Q: The target is a MarR family winged helix-turn-helix transcriptional regulator from Francisella noatunensis.

Target sequence: MLLDKFTNLSQQWRRINALWYKIFMNYLEQRNFTYTESIVLLATLSLNKPSKSDISKYMRCEPQSITRAINSLVSKKLLQRYIDSQDKRVVRFTLT

Starting antibody Fv: VH: QVQLVQSGPEVKKPGASVKVSCKASGYTSTFYLDSWVRQAPGQGLEWLGWISAELGETNYAQKFQGRVTMTTDTSTSTASMELRSLRSDDTAVYYCARTDPDNPEDEEYSLGGGFDPWGQGTLVTVSS VL: DIQMTQSPVSLSASVGDRVTITCRASQSIRKYLNWYQQKPGRAPKLLIYYASNLQTGGPSRFSGRGSETEFSLTISSLQPEDFATYYCQQTYSLPYTFGQGTKLEIK

Predicted complex (target, then binder):
Amino acid sequence: MLLDKFTNLSQQWRRINALWYKIFMNYLEQRNFTYTESIVLLATLSLNKPSKSDISKYMRCEPQSITRAINSLVSKKLLQRYIDSQDKRVVRFTLT
Amino acid sequence: QVQLVQSGPEVKKPGASVKVSCKASGYTSTFYLDSWVRQAPGQGLEWLGWISAELGETNYAQKFQGRVTMTTDTSTSTASMELRSLRSDDTAVYYCARTDPDNPEDEEYSLGGGFDPWGQGTLVTVSS
Amino acid sequence: DIQMTQSPVSLSASVGDRVTITCRASQSIRKYLNWYQQKPGRAPKLLIYYASNLQTGGPSRFSGRGSETEFSLTISSLQPEDFATYYCQQTYSLPYTFGQGTKLEIK
């Protein structure tokens, strides 16, 4: 009874997130963003000042598969690079 | 592909300064690092530092901190390195070299790529 | 600073020989190691990046191996054009540092 209610709420939460995700992705696609660009923007929104490694792990893909999308978003001035203040070997990203 | 073309050879006296330029031509990415590396006659390679045009940041080897200044001019696609207070042991061939920091195998330390391409080198001779 | 030590410093070999050059780091650099070839009077040329990746357009007879502190460059069958000096370089920690070089001479 109580366990069934928690299970049902968990499934509805997942459906809401999937629907929001789909609406967000469709919105970006209509504005000439590629699928990969859209996911990179979503990852950067969801993570706190991610590195390329953080984004690729969020997307469950290889880092090289997102390089082109990152460069495109930076050229569109939607994403900005900076060097981590504590480790100058790491490049991080913020939304503009 | 990118080509790096450096300024011509220089002869300087101790205490003077030298500025070496490096002009990029051909297709280039928007994010790259330009490093400067020197090689004294018959000696190995020594890294002086890098500059990022996109970030407007520099990183100098501690040995050269205070004597070296690196700049870029994006309108002419030119990087420059100035070395001040020259000594005879600064006599070397000075190279510019470019790194694409988006190395696919580098998941954590994205600035650690190999240097490709290199400029042809600029001989700087410091003699009294 | 991370010290890079190459061995041997100098090597004489014949065309067709298998040649191995080693590079040791004073502390772990994971796989952030590059190999360069330099011919007299010319700029260095990238051969191997990230310890084992052959640069595009490089000859397949060159291979790199290693991780952490111990690395090697192997030429499987030496050609006349391989007569050069070879440098390893770490790009794990600033300042970036090079090995002292290995001069490969043809007998």
């Amino acid at each position: 009874m109580l366990l069934d209610k928690f299970t049902n709420l968990s499934q509805q939460w997942r459906r809401i997130n999937a629907l929001w995700y789909k609406i967000f992705m469709n919105y970006l696609e209509q504005r000439n963003f590629t699928y990969t660009e859209s996911i990179v923007l979503l990852a950067t929104l969801s993570l706190n000042k991610p590195s390329k490694s953080d984004i690729s792990k969020y997307m469950r893909c290889e880092p090289q598969s997102i390089t082109r999308a990152i460069n495109s978003l930076v050229s569109k001035k939607l994403l900005q690079r900076y060097i981590d203040s504590q480790d100058k070997r790491v490049v991080r990203f913020t939304l503009t | 592909q990118v080509q790096l073309v450096q300024s011509g050879p220089e002869v300087k006296k101790p205490g003077a300064s030298v500025k070496v330029s490096c002009k990029a031509s051909g297709y280039t990415s928007t994010f790259y690092l330009d490093s400067w590396v020197r090689q004294a006659p018959g000696q190995g390679l020594e890294w002086l530092g890098w500059i990022s045009a996109e970030l407007g940041e520099t990183n100098y080897a501690q040995k050269f901190q205070g004597r070296v200044t690196m700049t870029t001019d994006t309108s002419t696609s030119t990087a420059s390195m100035e070395l001040r207070s020259l000594r005879s042991d600064d006599t070397a061939v000075y190279y510019c070299a470019r790194t694409d920091p988006d190395n696919p195998e580098d998941e954590e330390y994205s600035l650690g790529g190999g240097f490709d391409p290199w400029g042809q080198g600029t001989l700087v001779t410091v003699s009294s | 600073d991370i010290q890079m030590t190459q061995s041997p410093v100098s090597l004489s070999a014949s065309v067709g020989d298998r040649v191995t050059i080693t590079c040791r780091a004073s502390q772990s650099i994971r796989k952030y190691l590059n190999w360069y070839q330099q011919k007299p009077g010319r700029a260095p040329k990238l051969l191997i990046y990230y310890a084992s990746n052959l640069q595009t357009g490089g000859p397949s007879r060159f291979s790199g191996r290693g991780s952490e502190t111990e690395f090697s460059l192997t030429i499987s069958s030496l050609q006349p054009e391989d007569f050069a000096t070879y440098y390893c370089q770490q790009t794990y920690s600033l300042p970036y540092t090079f090995g002292q070089g290995t001069k490969l001479e043809i007998k």

A: All structures here, and all verdicts on whether binding rises, falls or holds, are computed rather than measured.

Q: With heavy (H:) and light (L:) chains numbered sequentially and target residues unprefixed, the first trial is H:p.Glu57Arg in CDR-H2. The glutamate rests against Ile83. What happens?

A: The modelled interaction gets weaker, so the starting design remains the incumbent, the best so far. The arginine cannot be placed with confidence, but a positive charge may be unwelcome on a target surface rich in arginine and lysine.

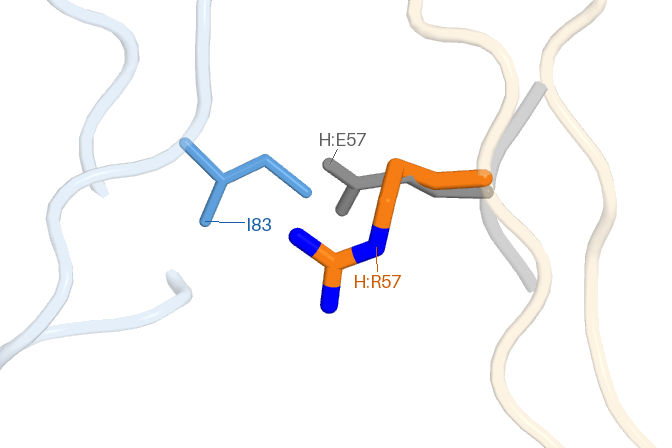
H:p.Glu57Arg beside Ile83, with the old side chain gray, the new one orange and the target blue. Throughout, dashed lines are the polar contacts of just the one model drawn; the text counts only contacts that most of the models share.

Q: In CDR-H1, H:Phe31 lies against Arg81. What does H:p.Phe31Trp do?

A: It is predicted to stabilize the complex and joins the incumbent. Tryptophan keeps the Arg81 contact and also reaches Val91, probably because its larger ring covers more of the target's strands.

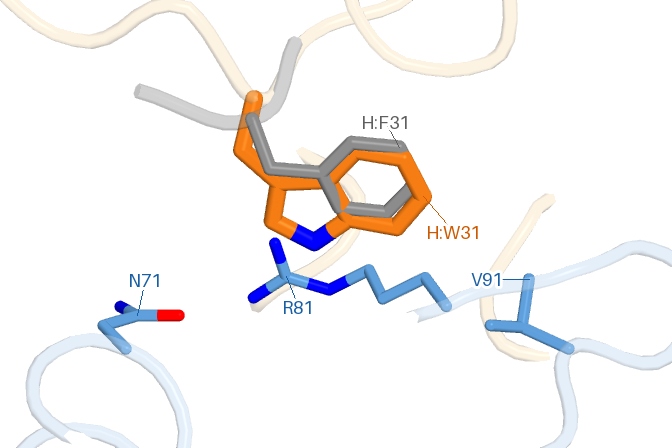
H:p.Phe31Trp with Asn71, Arg81 and Val91.

Q: H:Leu111, in CDR-H3, sits against Ile83 and Val91. How does H:p.Leu111Gln fare?

A: The calculation disfavors it, and leucine stays. Glutamine leaves both hydrophobic residues and leans on Arg89 instead, suggesting that a polar amide suits this greasy patch poorly.

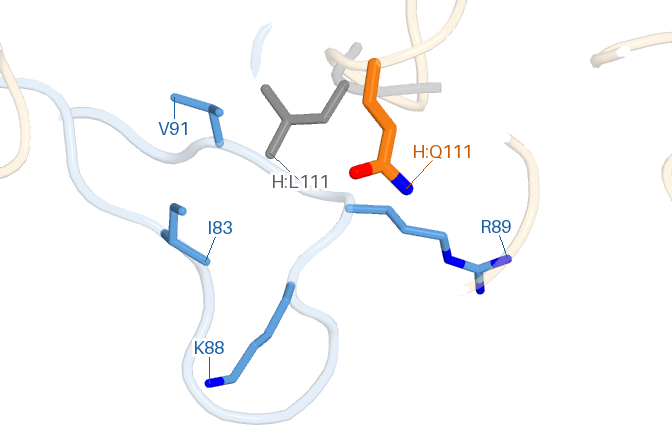
H:p.Leu111Gln with Ile83, Lys88, Arg89 and Val91.

Q: And H:p.Leu111Glu, replacing the same leucine on Ile83 and Val91?

A: The modelled interaction gets much weaker, so it is dropped. No reliable pose emerges, though burying a charge against hydrophobic side chains would plausibly be costly.

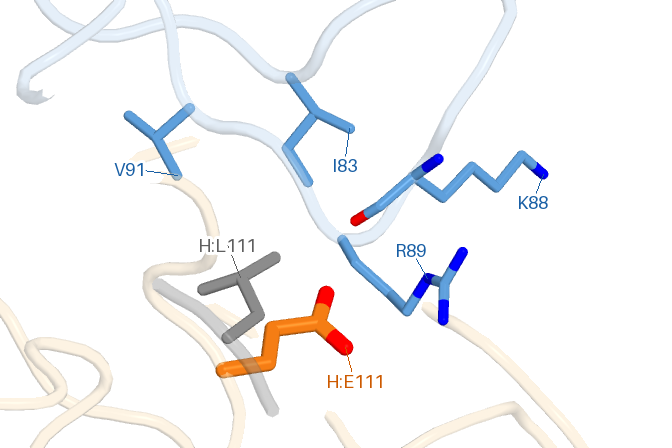
H:p.Leu111Glu with Ile83, Lys88, Arg89 and Val91.

Q: H:Trp31 covers Arg81 and Val91. What comes of H:p.Trp31Asp?

A: It is predicted to be very harmful, and tryptophan is retained. The aspartate's placement is uncertain. It could in principle pair with Arg81, but the order of tryptophan, phenylalanine, then aspartate suggests that broad ring packing matters more here.

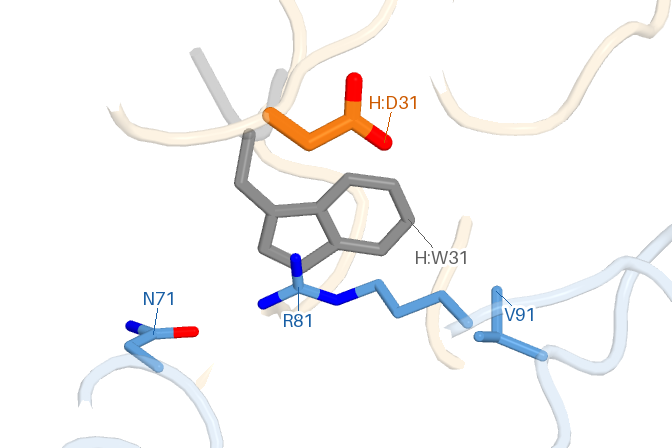
H:p.Trp31Asp with Asn71, Arg81 and Val91.

Q: H:Pro104 in CDR-H3 touches Gln64. What about H:p.Pro104Ala?

A: It is predicted to be harmless but no better, so the incumbent stands. Alanine makes no lasting contact with the target. Meanwhile H:Glu107 gains a salt bridge to Lys52, and L:Tyr92 gains packing and a hydrogen bond with Arg89. Either the proline contributes little or these gains offset its loss.

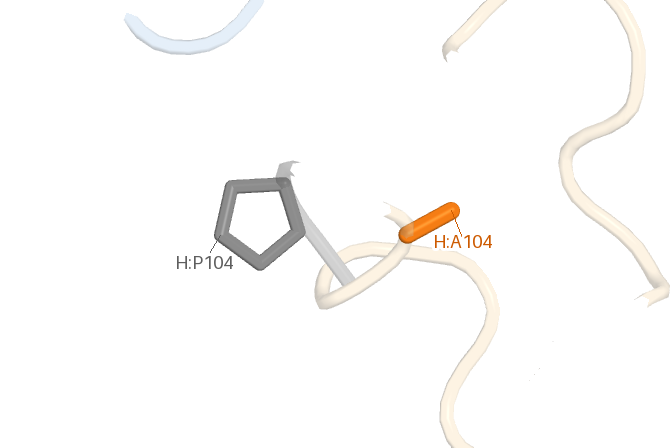
H:p.Pro104Ala, with the old binder laid onto the new pose and no target residue near enough to draw.

Q: In CDR-H2, H:Leu55 contacts Arg81 and Ile83. What is the result of H:p.Leu55Met?

A: The modelled interaction gets stronger, and methionine is carried forward. It keeps those partners and adds Tyr82, although H:Leu111 loses touch with Ile83. A flexible, unbranched side chain probably lies along this strand more easily.

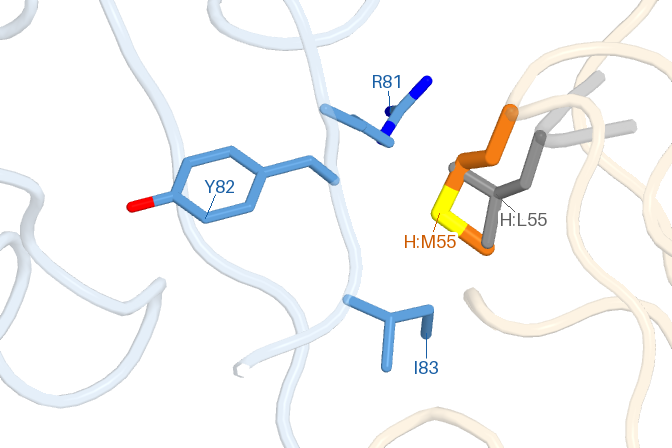
H:p.Leu55Met with Arg81, Tyr82 and Ile83.

Q: L:Leu94, in CDR-L3, only grazes Lys88. How does L:p.Leu94Tyr turn out?

A: The calculation favors it, and it enters the incumbent. Tyrosine packs against Lys88 and Arg89 and forms a hydrogen bond to the Lys88 backbone. Its long ring and polar tip appear to engage a target loop that leucine hardly reaches.

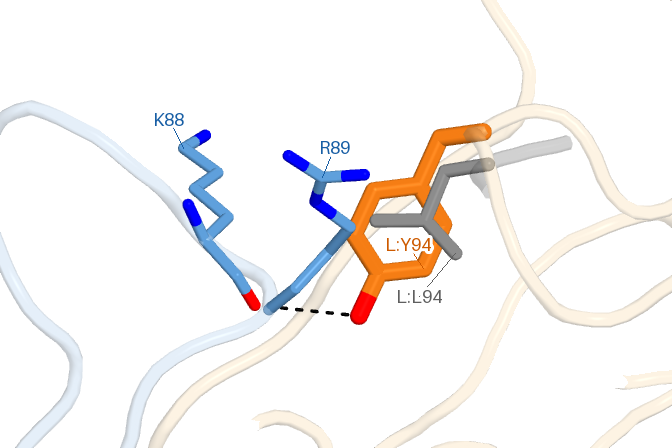
L:p.Leu94Tyr with Lys88 and Arg89.

Q: Nearby, L:Tyr92 hydrogen-bonds to Arg89 through its backbone. What does L:p.Tyr92His change?

A: The modelled interaction is essentially unchanged, and tyrosine stays. Histidine makes the same bond, as one might expect of a contact that uses the main chain.

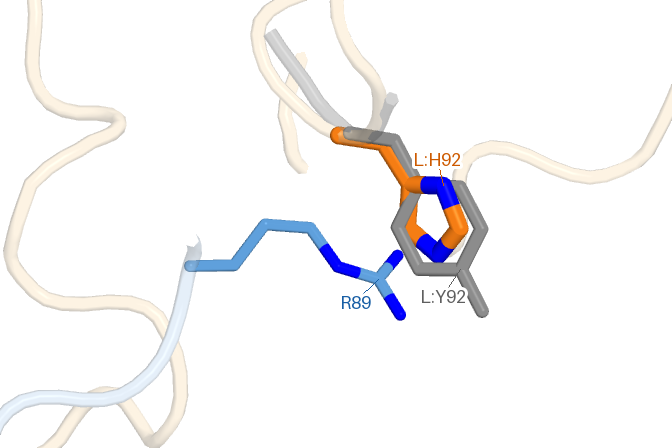
L:p.Tyr92His with Arg89.

Q: And L:p.Tyr92Arg, at that same backbone contact with Arg89?

A: This substitution is predicted to destabilize the complex and is set aside. The bond survives, but the new positive charge sits close to Arg89. Repulsion would explain why arginine fares worse than the largely neutral histidine.

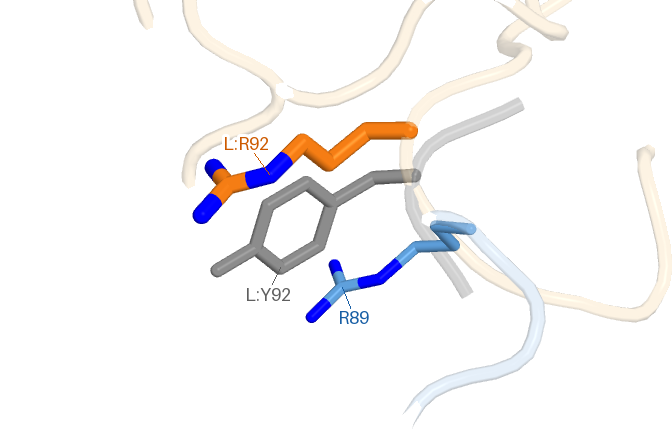
L:p.Tyr92Arg with Arg89.

Q: H:Glu57 still rests on Ile83. What follows from H:p.Glu57Tyr?

A: The calculation is indifferent, so glutamate remains. Tyrosine also lies against Ile83. The negative charge therefore seems dispensable, and the earlier trouble with arginine may come from adding a positive one.

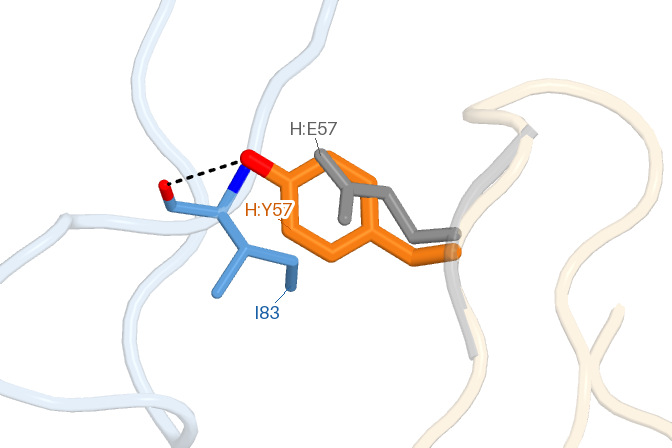
H:p.Glu57Tyr with Ile83.

Q: In the incumbent, H:Leu111 now packs against Val91 alone. What does H:p.Leu111Thr do?

A: It is predicted to destabilize the complex severely and is not kept. Threonine touches Ile83 and Arg89 and hydrogen-bonds to the backbone of Lys88 and Arg89, but leaves Val91. Elsewhere, H:Trp31 gains Tyr82, H:Trp50 gains Lys88, and H:Glu57 trades Ile83 for a salt bridge to Lys88. H:Glu54 and H:Met55 both stop packing on Arg81. The interface seems to shift, with new contacts failing to repay the old.

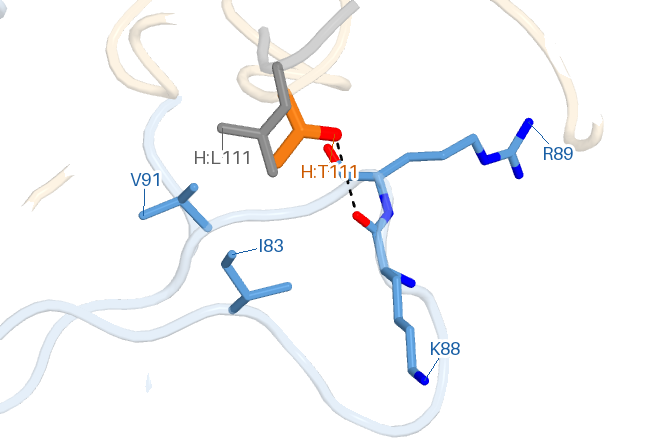
H:p.Leu111Thr with Ile83, Lys88, Arg89 and Val91.

Q: What about H:p.Leu111Tyr, putting a ring where leucine meets Val91?

A: The calculation strongly disfavors it, leaving the incumbent in place. Tyrosine contacts Val91 and Arg89, and H:Ser110 gains a main-chain hydrogen bond with Arg89, while H:Glu54 loses its packing on Arg81. The ring may be too bulky to fit without disturbing its neighbors.

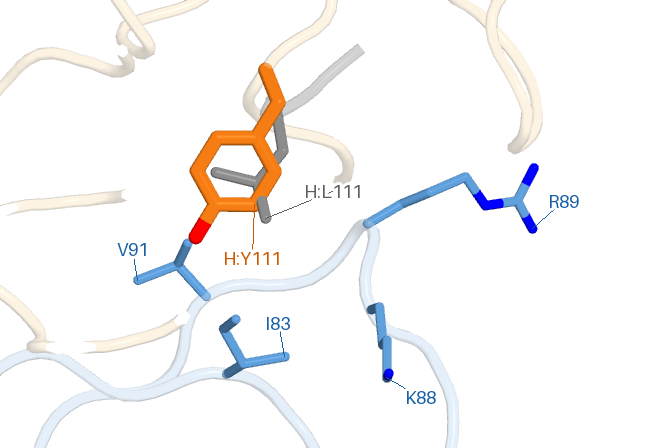
H:p.Leu111Tyr with Ile83, Lys88, Arg89 and Val91.

Q: H:p.Leu111Ile swaps the leucine on Val91 for its isomer. How does that go?

A: The modelled interaction becomes far weaker, and leucine stays. Isoleucine touches Ile83, Arg89 and Val91, both it and H:Ser110 form main-chain hydrogen bonds with Arg89, and H:Ser110 also meets Val91. These contacts do not explain the loss. Branching next to the backbone, shared with threonine, might strain the loop.

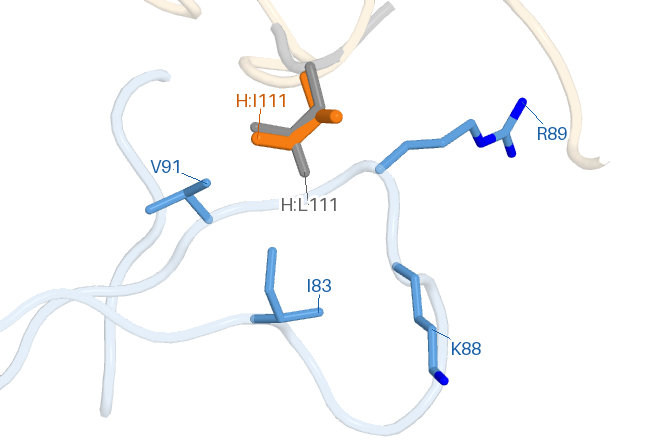
H:p.Leu111Ile with Ile83, Lys88, Arg89 and Val91.

Q: Its neighbor H:Ser110 just brushes Arg89 and Val91. What is the effect of H:p.Ser110Lys?

A: It is predicted to be harmful, so serine is kept. Lysine forms a salt bridge with Asp87 and packs against Arg89 and Val90, but brings its charge near that arginine. H:Tyr109 gives up its hold on Arg89 and Val90 and turns to Lys52, Ser53 and Ser56. Repulsion and this displacement probably outweigh the salt bridge.

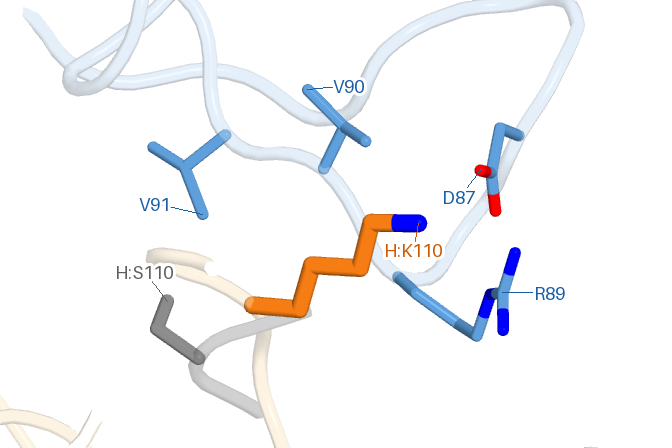
H:p.Ser110Lys with Asp87, Arg89, Val90 and Val91.

Q: H:Asp102, in CDR-H3, lies against Thr67 and hydrogen-bonds to Asn71. What happens with H:p.Asp102Phe?

A: The modelled interaction weakens sharply, and aspartate is retained. Phenylalanine finds no stable contact with the target. It cannot replace the hydrogen bond, and its bulk likely fits this polar helix surface badly.

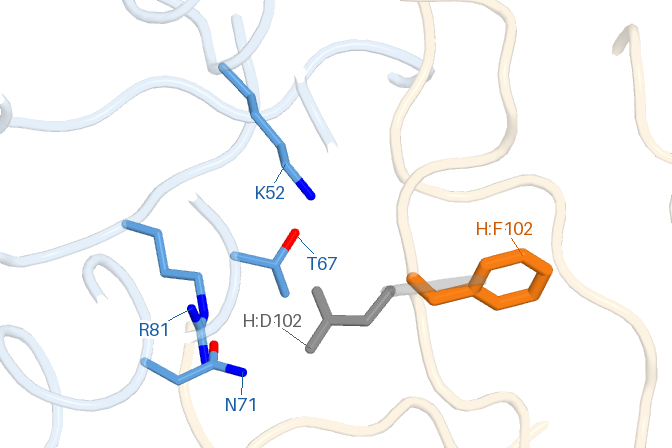
H:p.Asp102Phe with Lys52, Thr67, Asn71 and Arg81.

Q: Which design is best overall?

A: The one carrying H:p.Phe31Trp, H:p.Leu55Met and L:p.Leu94Tyr. The calculation favors it over the start by a wide margin and models its interface with confidence.

Final sequence: VH: QVQLVQSGPEVKKPGASVKVSCKASGYTSTWYLDSWVRQAPGQGLEWLGWISAEMGETNYAQKFQGRVTMTTDTSTSTASMELRSLRSDDTAVYYCARTDPDNPEDEEYSLGGGFDPWGQGTLVTVSS VL: DIQMTQSPVSLSASVGDRVTITCRASQSIRKYLNWYQQKPGRAPKLLIYYASNLQTGGPSRFSGRGSETEFSLTISSLQPEDFATYYCQQTYSYPYTFGQGTKLEIK

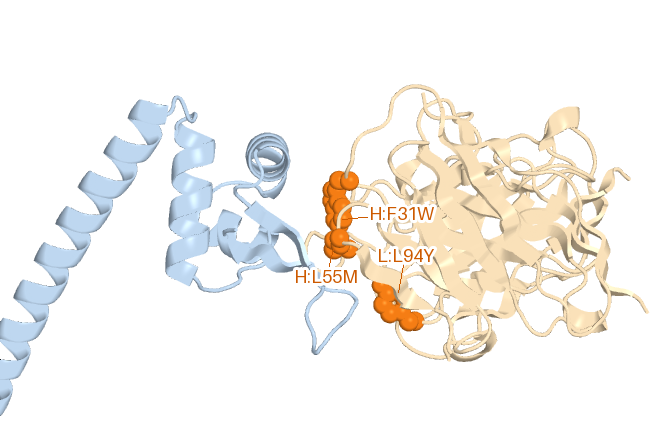
The whole final complex, with the target pale blue, the binder pale orange and the side chains that differ from the start as orange spheres.

Q: What does this target want from a binder?

A: The predictions favor broad packing over the strand residues Arg81, Tyr82, Ile83 and Val91, with a large aromatic at H:31, methionine at H:55 and specifically leucine at H:111. H:Trp50 on Ile83 and the H:Glu54 salt bridge to Arg81 complete that patch, though neither is varied here.

On the loop at Lys88 and Arg89, they favor tyrosine at L:94, alongside H:Tyr109 and the backbone bond from L:92. On the helices, they prefer aspartate at H:102 to a bulky hydrophobic ring, while the unvaried H:Glu107 pairs with Lys52. There is room for tyrosine at H:57, alanine at H:104 and histidine at L:92.

They disfavor positive charges at H:57, H:110 and L:92, acids in place of the packing residues at H:31 and H:111, and even a close relative of leucine at H:111. Extra contacts alone do not guarantee stronger predicted binding, particularly when they displace existing ones.